Student: The site on the Tyr recombinase domain of Pseudomonas aeruginosa XerC mixes charged side chains, hydrophobic ones and exposed backbone. How can a binder repay the cost of displacing water from such a varied surface?

The target sequence is: KLPRTLDADRALQLLDGAVEDDFIARRDQALLELFYSSGLRLSELVGLDLEWLDLKEGLVRVRGKGNKVRELPVGKAARQALEAWLPLRAQAAPEDGAVFIGRGGKRLTPRAIQLRVRQAGVRELGQHLHPHMLRHSFASHLLESSGDLRAVQELLGHADIATTQIYTHLDFQHLASVYD

The starting minibinder, 83 residues long, is: DDDEEEERRVERLLEISARFFARLRRRFPDGDDDDKDDLEDLENLLFRFRIMFNRAKRAGDDFDDALFYLRFFLRRYERLARR

This is the structural model for those sequences.
Amino acid sequence: KLPRTLDADRALQLLDGAVEDDFIARRDQALLELFYSSGLRLSELVGLDLEWLDLKEGLVRVRGKGNKVRELPVGKAARQALEAWLPLRAQAAPEDGAVFIGRGGKRLTPRAIQLRVRQAGVRELGQHLHPHMLRHSFASHLLESSGDLRAVQELLGHADIATTQIYTHLDFQHLASVYD
Amino acid sequence: DDDEEEERRVERLLEISARFFARLRRRFPDGDDDDKDDLEDLENLLFRFRIMFNRAKRAGDDFDDALFYLRFFLRRYERLARR
């Protein structure tokens, strides 16, 4: 069964359009960018408050099933879009801490967000979008067929990954042995 | 040049990560709903790693965003792999 997904190039087509400097345009751009950047579930985006968003560190914390909190990264483009949105948000006298609000200061409903995503998809891509498509684009079969043990060994032979500030408990040599 | 070498390196890290996810997923064929949710979250991080890589490549930008996402993927992968 073909899943309804959005590939990376079409997702970038959605996000790279010109953005008008107004309340709705900045809000919707920030919403789309954050969905794409962090892969939030719809309910997590609806419930997102400012206190869970750390743009300086590029992190967002969300509460999932069982009230478990997890941290997700927020990429540069999403941080920039949120930085453009938040001053306009503040001017609308928000009723609570919700990151995404309407002009009246009220937290957007799940249906309102679904409508905005759908309208952006029709406008930019000529197709209907649902928020889960931004979350699950290209997910199930990413690179499953591209395995090459030699490529893994070559990468591990260039093990200066520490210069990229990547922390991992997994030594890449151990990762290669687990894969075999 | 250095940018092309880094691009190839990050692309290979993505390939390795995808293989480790696929192997980990096979360890939970009868997993409960919590296991399935955790695997979905991990797959999402892997996918976001790919997305940030493609975005940087397209923009001619550095791969710091992509490598930031890789850190989150590896941390979450390790926690789940220890089960």
């Amino acid at each position: 069964k073909l899943p309804r997904t959005l590939d990376a190039d079409r997702a970038l087509q959605l996000l790279d359009g010109a953005v008008e400097d107004d309340f709705i345009a900045r809000r919707d751009q920030a919403l789309l960018e954050l969905f794409y950047s962090s892969g939030l579930r719809l309910s997590e985006l609806v419930g997102l408050d400012l206190e869970w968003l750390d743009l300086k560190e590029g992190l967002v914390r969300v509460r999932g099933k069982g009230n478990k909190v997890r941290e997700l990264p927020v990429g540069k483009a999403a941080r920039q879009a949120l930085e453009a949105w938040l001053p306009l948000r503040a001017q609308a006298a928000p009723e609570d801490g919700a990151v995404f609000i309407g002009r009246g200061g009220k937290r957007l409903t799940p249906r309102a967000i679904q409508l905005r995503v759908r309208q952006a998809g029709v406008r930019e891509l000529g197709q209907h979008l649902h928020p889960h498509m931004l979350r699950h684009s290209f997910a199930s079969h990413l690179l499953e067929s591209s395995g090459d043990l030699r490529a893994v060994q070559e990468l591990l032979g260039h093990a200066d990954i520490a210069t990229t500030q990547i922390y991992t408990h997994l030594d890449f040599q151990h990762l290669a042995s687990v894969y075999d | 040049d250095d940018d092309e070498e880094e691009e190839r390196r990050v692309e290979r890290l993505l390939e390795i990560s995808a293989r480790f996810f696929a192997r980990l997923r096979r360890r939970f064929p009868d997993g409960d709903d919590d296991d399935k949710d955790d695997l979905e979250d991990l797959e999402n991080l892997l996918f976001r790693f790919r997305i940030m890589f493609n975005r940087a490549k397209r923009a001619g930008d550095d791969f710091d965003d992509a490598l930031f996402y890789l850190r989150f993927f590896l941390r979450r992968y390790e926690r789940l792999a220890r089960r």

Tutor: Each mutant is compared with the parent sequence, the best design so far. All structures and outcomes here come from computation, not experiment.

Student: Binder F20 in helix 1 touches target L175 and Y179. In helix 3, F68 touches target P73, Y69 hydrogen-bonds to target S37, P73 and G75, and E78 has no steady partner. Does F20W/F68L/Y69N/E78L retain less affinity?

Tutor: Yes, far less is predicted, and no reliable binding arrangement emerges. Losing the helix 3 rings may matter, but no replacement can be singled out.

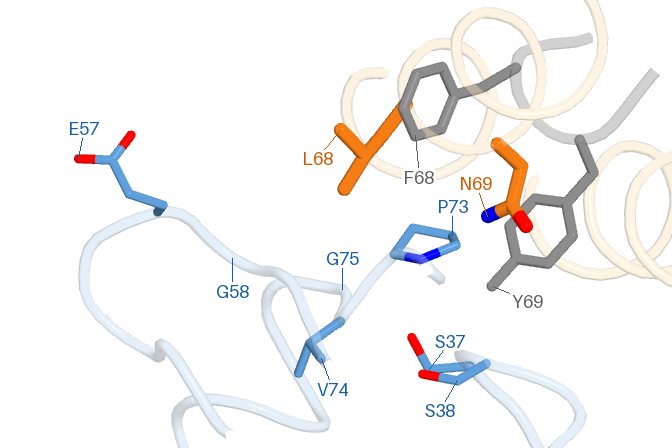
Y69N and F68L near target S37, P73 and G75, with old side chains gray, new ones orange and target residues blue. The close-ups each come from a single predicted structure, whose polar contacts are dashed; some don't hold up in repeat predictions, and the text doesn't count them.

Student: Binder D41 in helix 2 forms salt bridges with target R41 and R135. Should I prioritize D41E?

Tutor: No particular reason; predicted binding is about unchanged. The longer acid also pairs with target R70, but the binder shifts and trades helix 1 contacts, perhaps offsetting that gain.

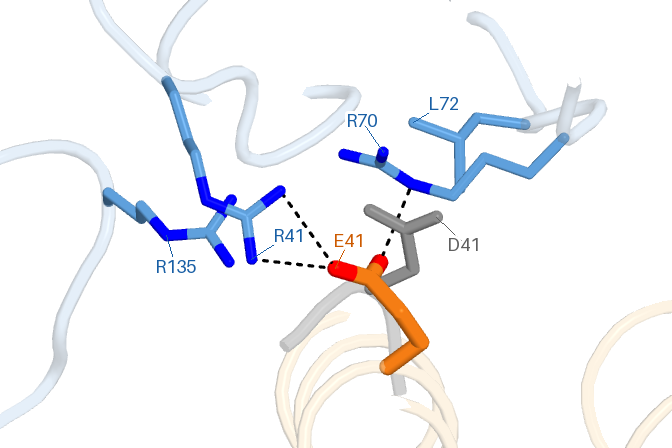
D41E among target R41, R70 and R135.

Student: Binder R23 in helix 1 rests against target Y179. Will the target be bound less tightly after R23L?

Tutor: No, slightly more tightly in the prediction, so R23L enters the parent sequence. Leucine keeps that contact, plausibly suiting the ring without bringing a charge along. Binder D38 also gains a salt bridge to target K68.

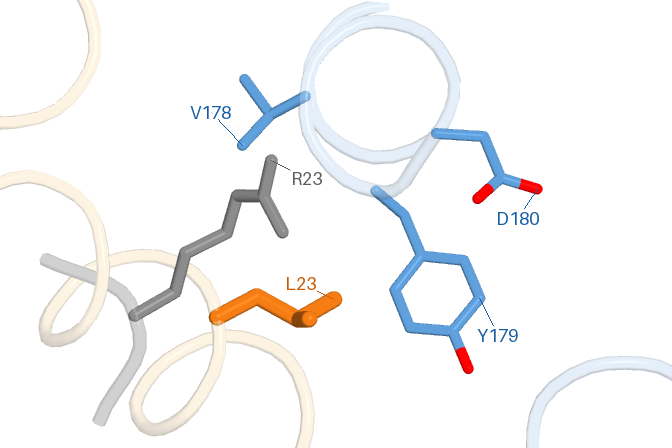
R23L beside target Y179.

Student: Binder F20 now touches target L156, F172 and L175. What's F20L likely to do to binding?

Tutor: Likely almost nothing. Leucine keeps only target L175, but the binder repositions and its R12 pairs with target E154, which may compensate.

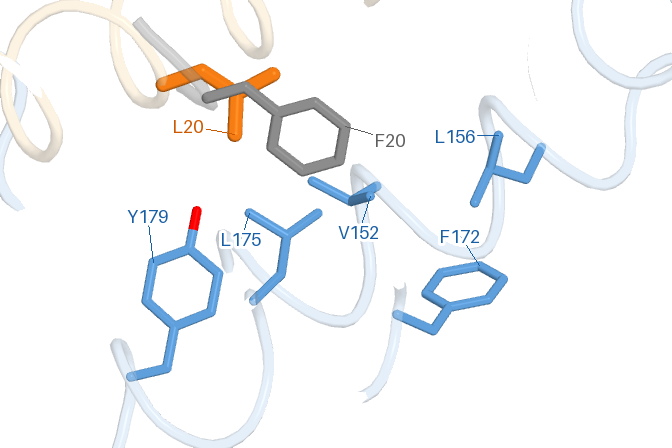
F20L near target L156, F172 and L175.

Student: Binder D37 in helix 2 pairs with target K65. Does D37E leave affinity intact?

Tutor: Yes, predicted affinity is essentially intact. Glutamate still touches target K65 but pairs with target R41 instead, apparently an even trade. The parent sequence keeps D37.

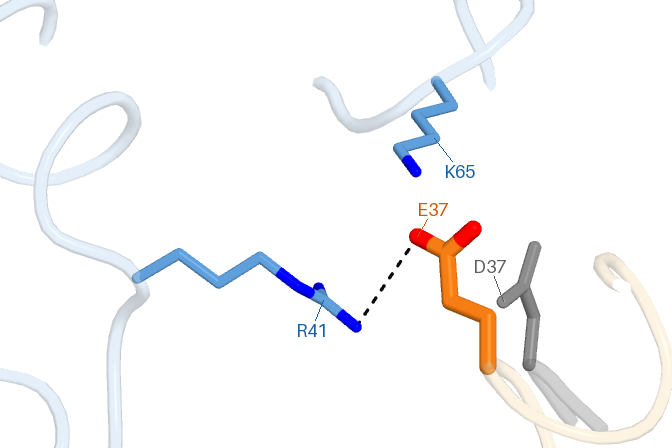
D37E with target R41 and K65.

Student: Binder F72 in helix 3 lies against target L59, E71, L72 and P73. Is F72V expected to increase affinity?

Tutor: No; a large decrease is expected. Valine reaches only target P73, and the binder shifts. The small branched side chain probably cannot cover the surface that the ring spans.

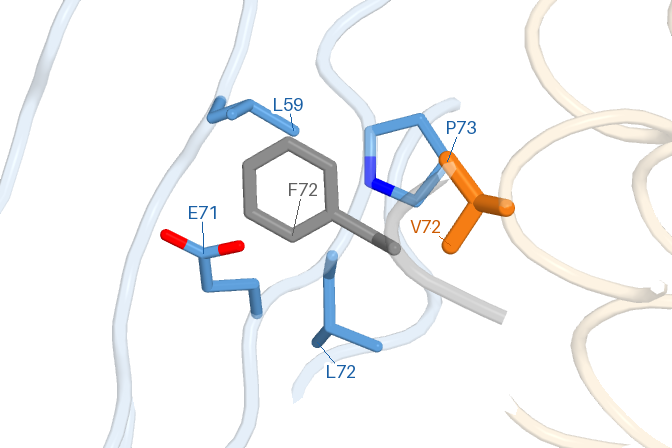
F72V against target L59, E71, L72 and P73.

Student: Binder R19 in helix 1 contacts target S145 and V152. In helix 2, L45 touches target P73 and R58 target L12, while A81 in helix 3 touches target H174. Does R19V/L45F/R58L/A81Y retain less affinity?

Tutor: No, it is predicted to retain about the same, and is not carried forward. V19 touches target S146 and V152, F45 adds target L72, and Y81 hydrogen-bonds to the backbone of target Q165 and I166. L58 loses steady contact, so gains and losses may cancel.

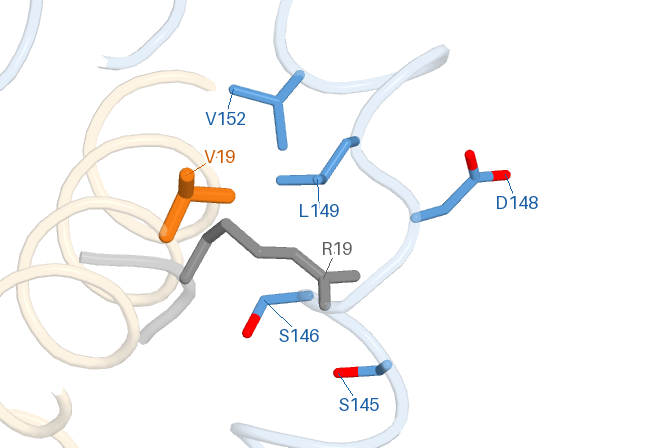
R19V near target S145, S146 and V152.

Student: In helix 1, binder I16, F20 and L23 together cover target L155, L156, F172, L175 and Y179. L80 in helix 3 has no steady partner. Should I prioritize I16R/F20R/L23E/L80I?

Tutor: No, deprioritize it; predicted binding falls sharply, and the binder cannot be placed with confidence. Charges facing a hydrophobic surface are a plausible cause, though no replacement is isolated.

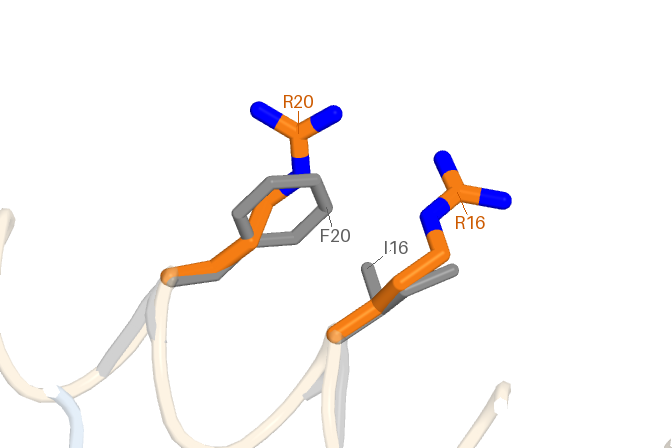
F20R and I16R, with the old binder laid onto the new pose and no target residue close enough to draw.

Student: Binder I51 in helix 2 touches target Y36. Will the target be bound less tightly after I51L?

Tutor: No, tighter binding is predicted, and I51L joins the parent sequence. Leucine still meets target Y36, and binder M52 now does too. Moving the side chain's branch point may let the helix settle better against the ring.

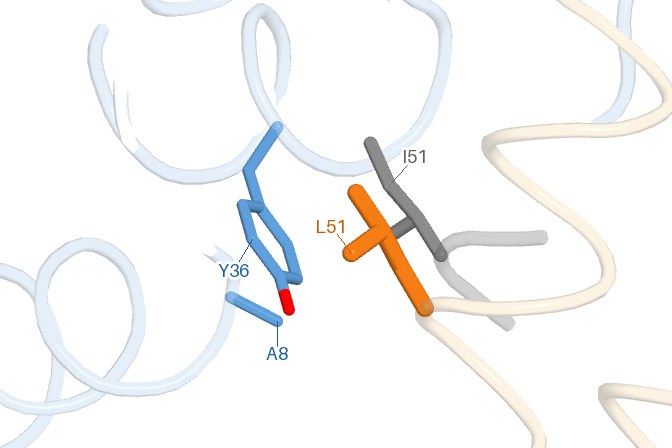
I51L beside target A8 and Y36.

Student: Binder E11 and E15 in helix 1 lack steady contacts, D34 in helix 2 grazes target K68, and F68 touches target G58 and P73. What's E11R/E15A/D34E/F68H likely to do to binding?

Tutor: Likely enhance it slightly, so all four are carried forward. A15 meets target V152 and H68 hydrogen-bonds to the backbone of target G58, while R11 stays free and E34 remains marginal. Either new contact could help, but the binder also shifts, and credit cannot be divided.

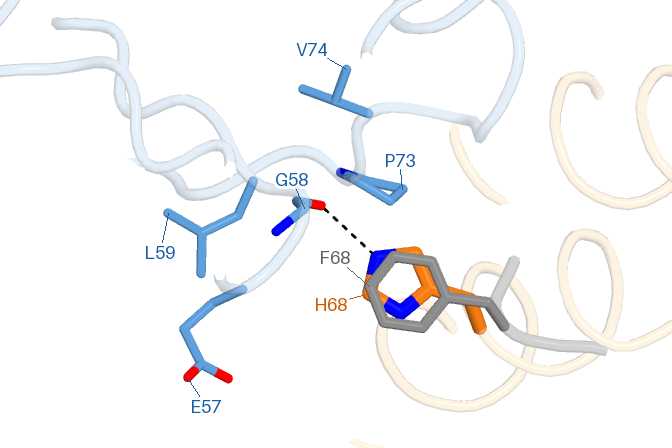
F68H near target G58 and P73.

Student: With binder A15 now against target V152, does A15K leave affinity intact?

Tutor: Yes, modelled affinity is about the same, so alanine stays. Lysine instead touches target S145 and hydrogen-bonds to it through its own backbone. The binder moves, which may accommodate the longer side chain.

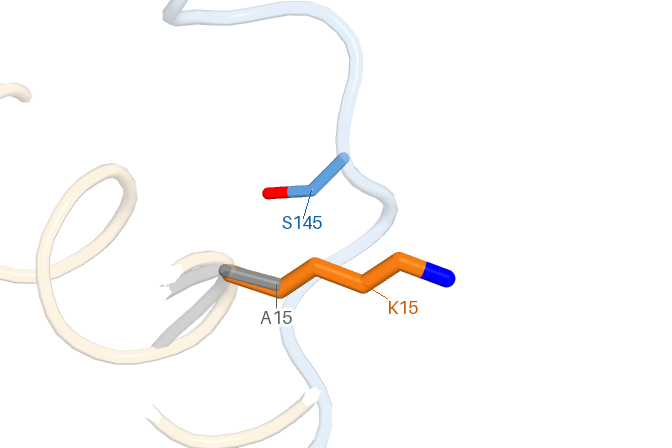
A15K near target S145, with the old binder laid onto the new pose.

Student: Binder Y69 sits against target S37, P73, V74 and G75, hydrogen-bonding to all but the valine. Is Y69F expected to increase affinity?

Tutor: Yes, a slight increase is expected, and the parent sequence takes it. Phenylalanine loses the hydrogen bonds but keeps the packing, and binder E34 gains a salt bridge to target K68. Perhaps the hydroxyl's bonds do not quite repay its removal from water.

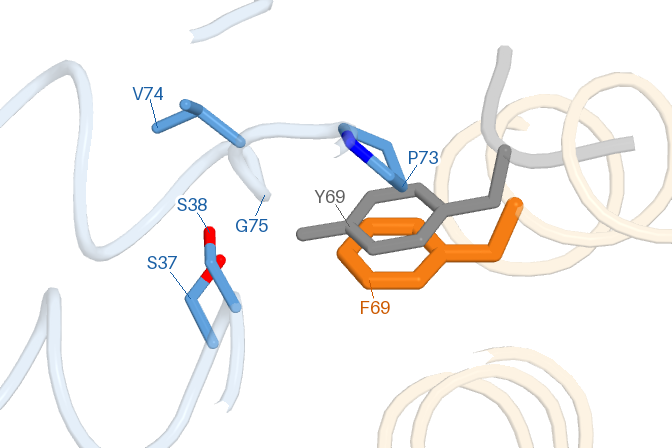
Y69F against target S37, P73, V74 and G75.

Student: Binder R12 in helix 1 now contacts target Y179 and pairs with target D180, while R82 in helix 3 has no steady partner. Does R12F/R82L retain less affinity?

Tutor: No, computed affinity stays about level, and neither is kept. F12 touches target A151, and L82 remains free. New contacts from binder L13 and L14 may offset the lost salt bridge.

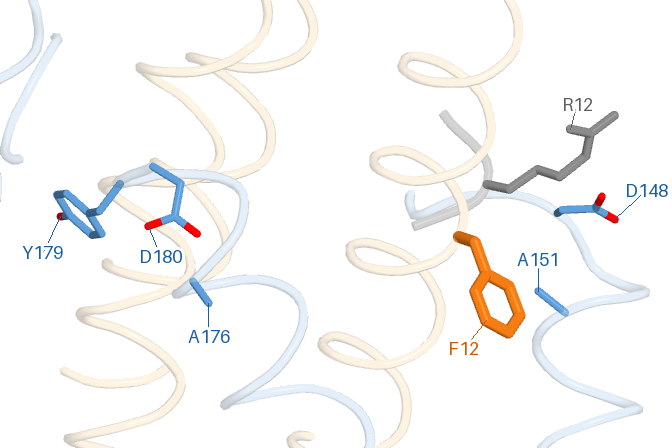
R12F with target A151, Y179 and D180.

Student: In helix 2, binder F47 touches target S137 and L142, and R50 touches that leucine and hydrogen-bonds to its backbone. Should I prioritize F47I/R50I?

Tutor: Yes, prioritize it; predicted binding rises, and both are kept. The binder shifts, and both isoleucines meet target F138. Compact hydrophobic side chains plausibly suit that ring, though their separate contributions are unknown.

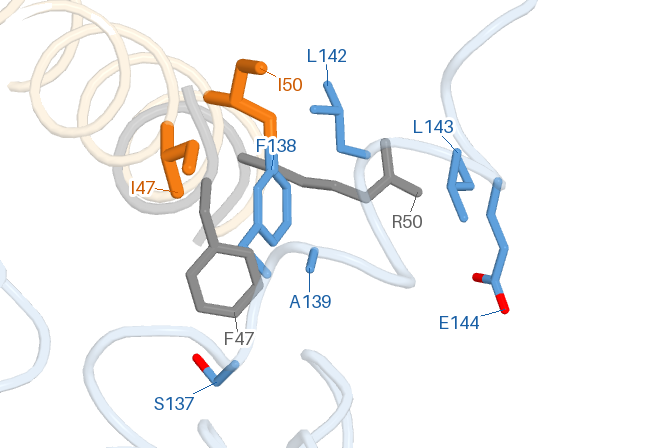
F47I and R50I near target S137, F138 and L142.

Student: Which design comes out best overall?

Tutor: That last mutant, which is predicted to bind far better than the start, with a confidently modelled interface. It carries E11R/E15A/R23L/D34E/F47I/R50I/I51L/F68H/Y69F.

Its sequence is: DDDEEEERRVRRLLAISARFFALLRRRFPDGDDEDKDDLEDLENLLIRFILMFNRAKRAGDDFDDALHFLRFFLRRYERLARR

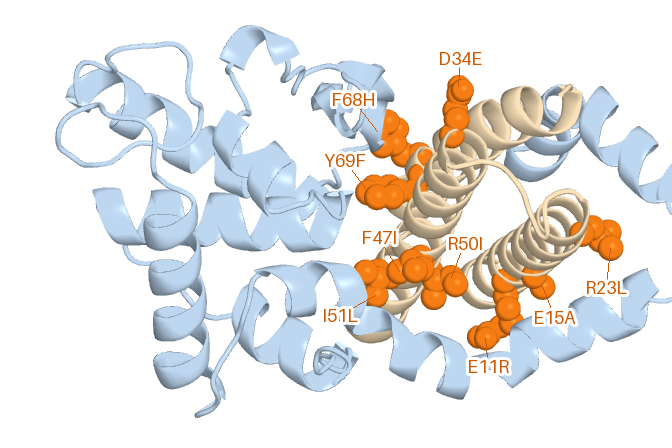
The final complex, with the target pale blue, the binder pale orange and side chains that differ from the start as orange spheres.

Student: What does this target want from a binder?

Tutor: The predictions favor hydrophobic packing from helices 2 and 3. That means phenylalanine at binder positions 69 and 72 around target P73, leucine at 51, and isoleucines at 47 and 50 against target F138. L51's contact with target Y36 is absent from the final model, so its role there is less clear.

Complementary charges accompany that packing. Binder acids D38, E40, D41 and D62 meet the target's lysines and arginines, while binder R55 and R58 meet its acids. Binder R48 and H68 hydrogen-bond to target backbone. Most of these roles rest on modelled contacts alone.

Helix 1 changes partners readily and tolerates several replacements, with leucine slightly favored over arginine at 23. The predictions disfavor shrinking F72 to valine and, with less certainty about the cause, charging positions 16, 20 and 23 together or removing the rings at both 68 and 69. They favor well-fitted nonpolar side chains more than simply adding hydrogen bonds or salt bridges.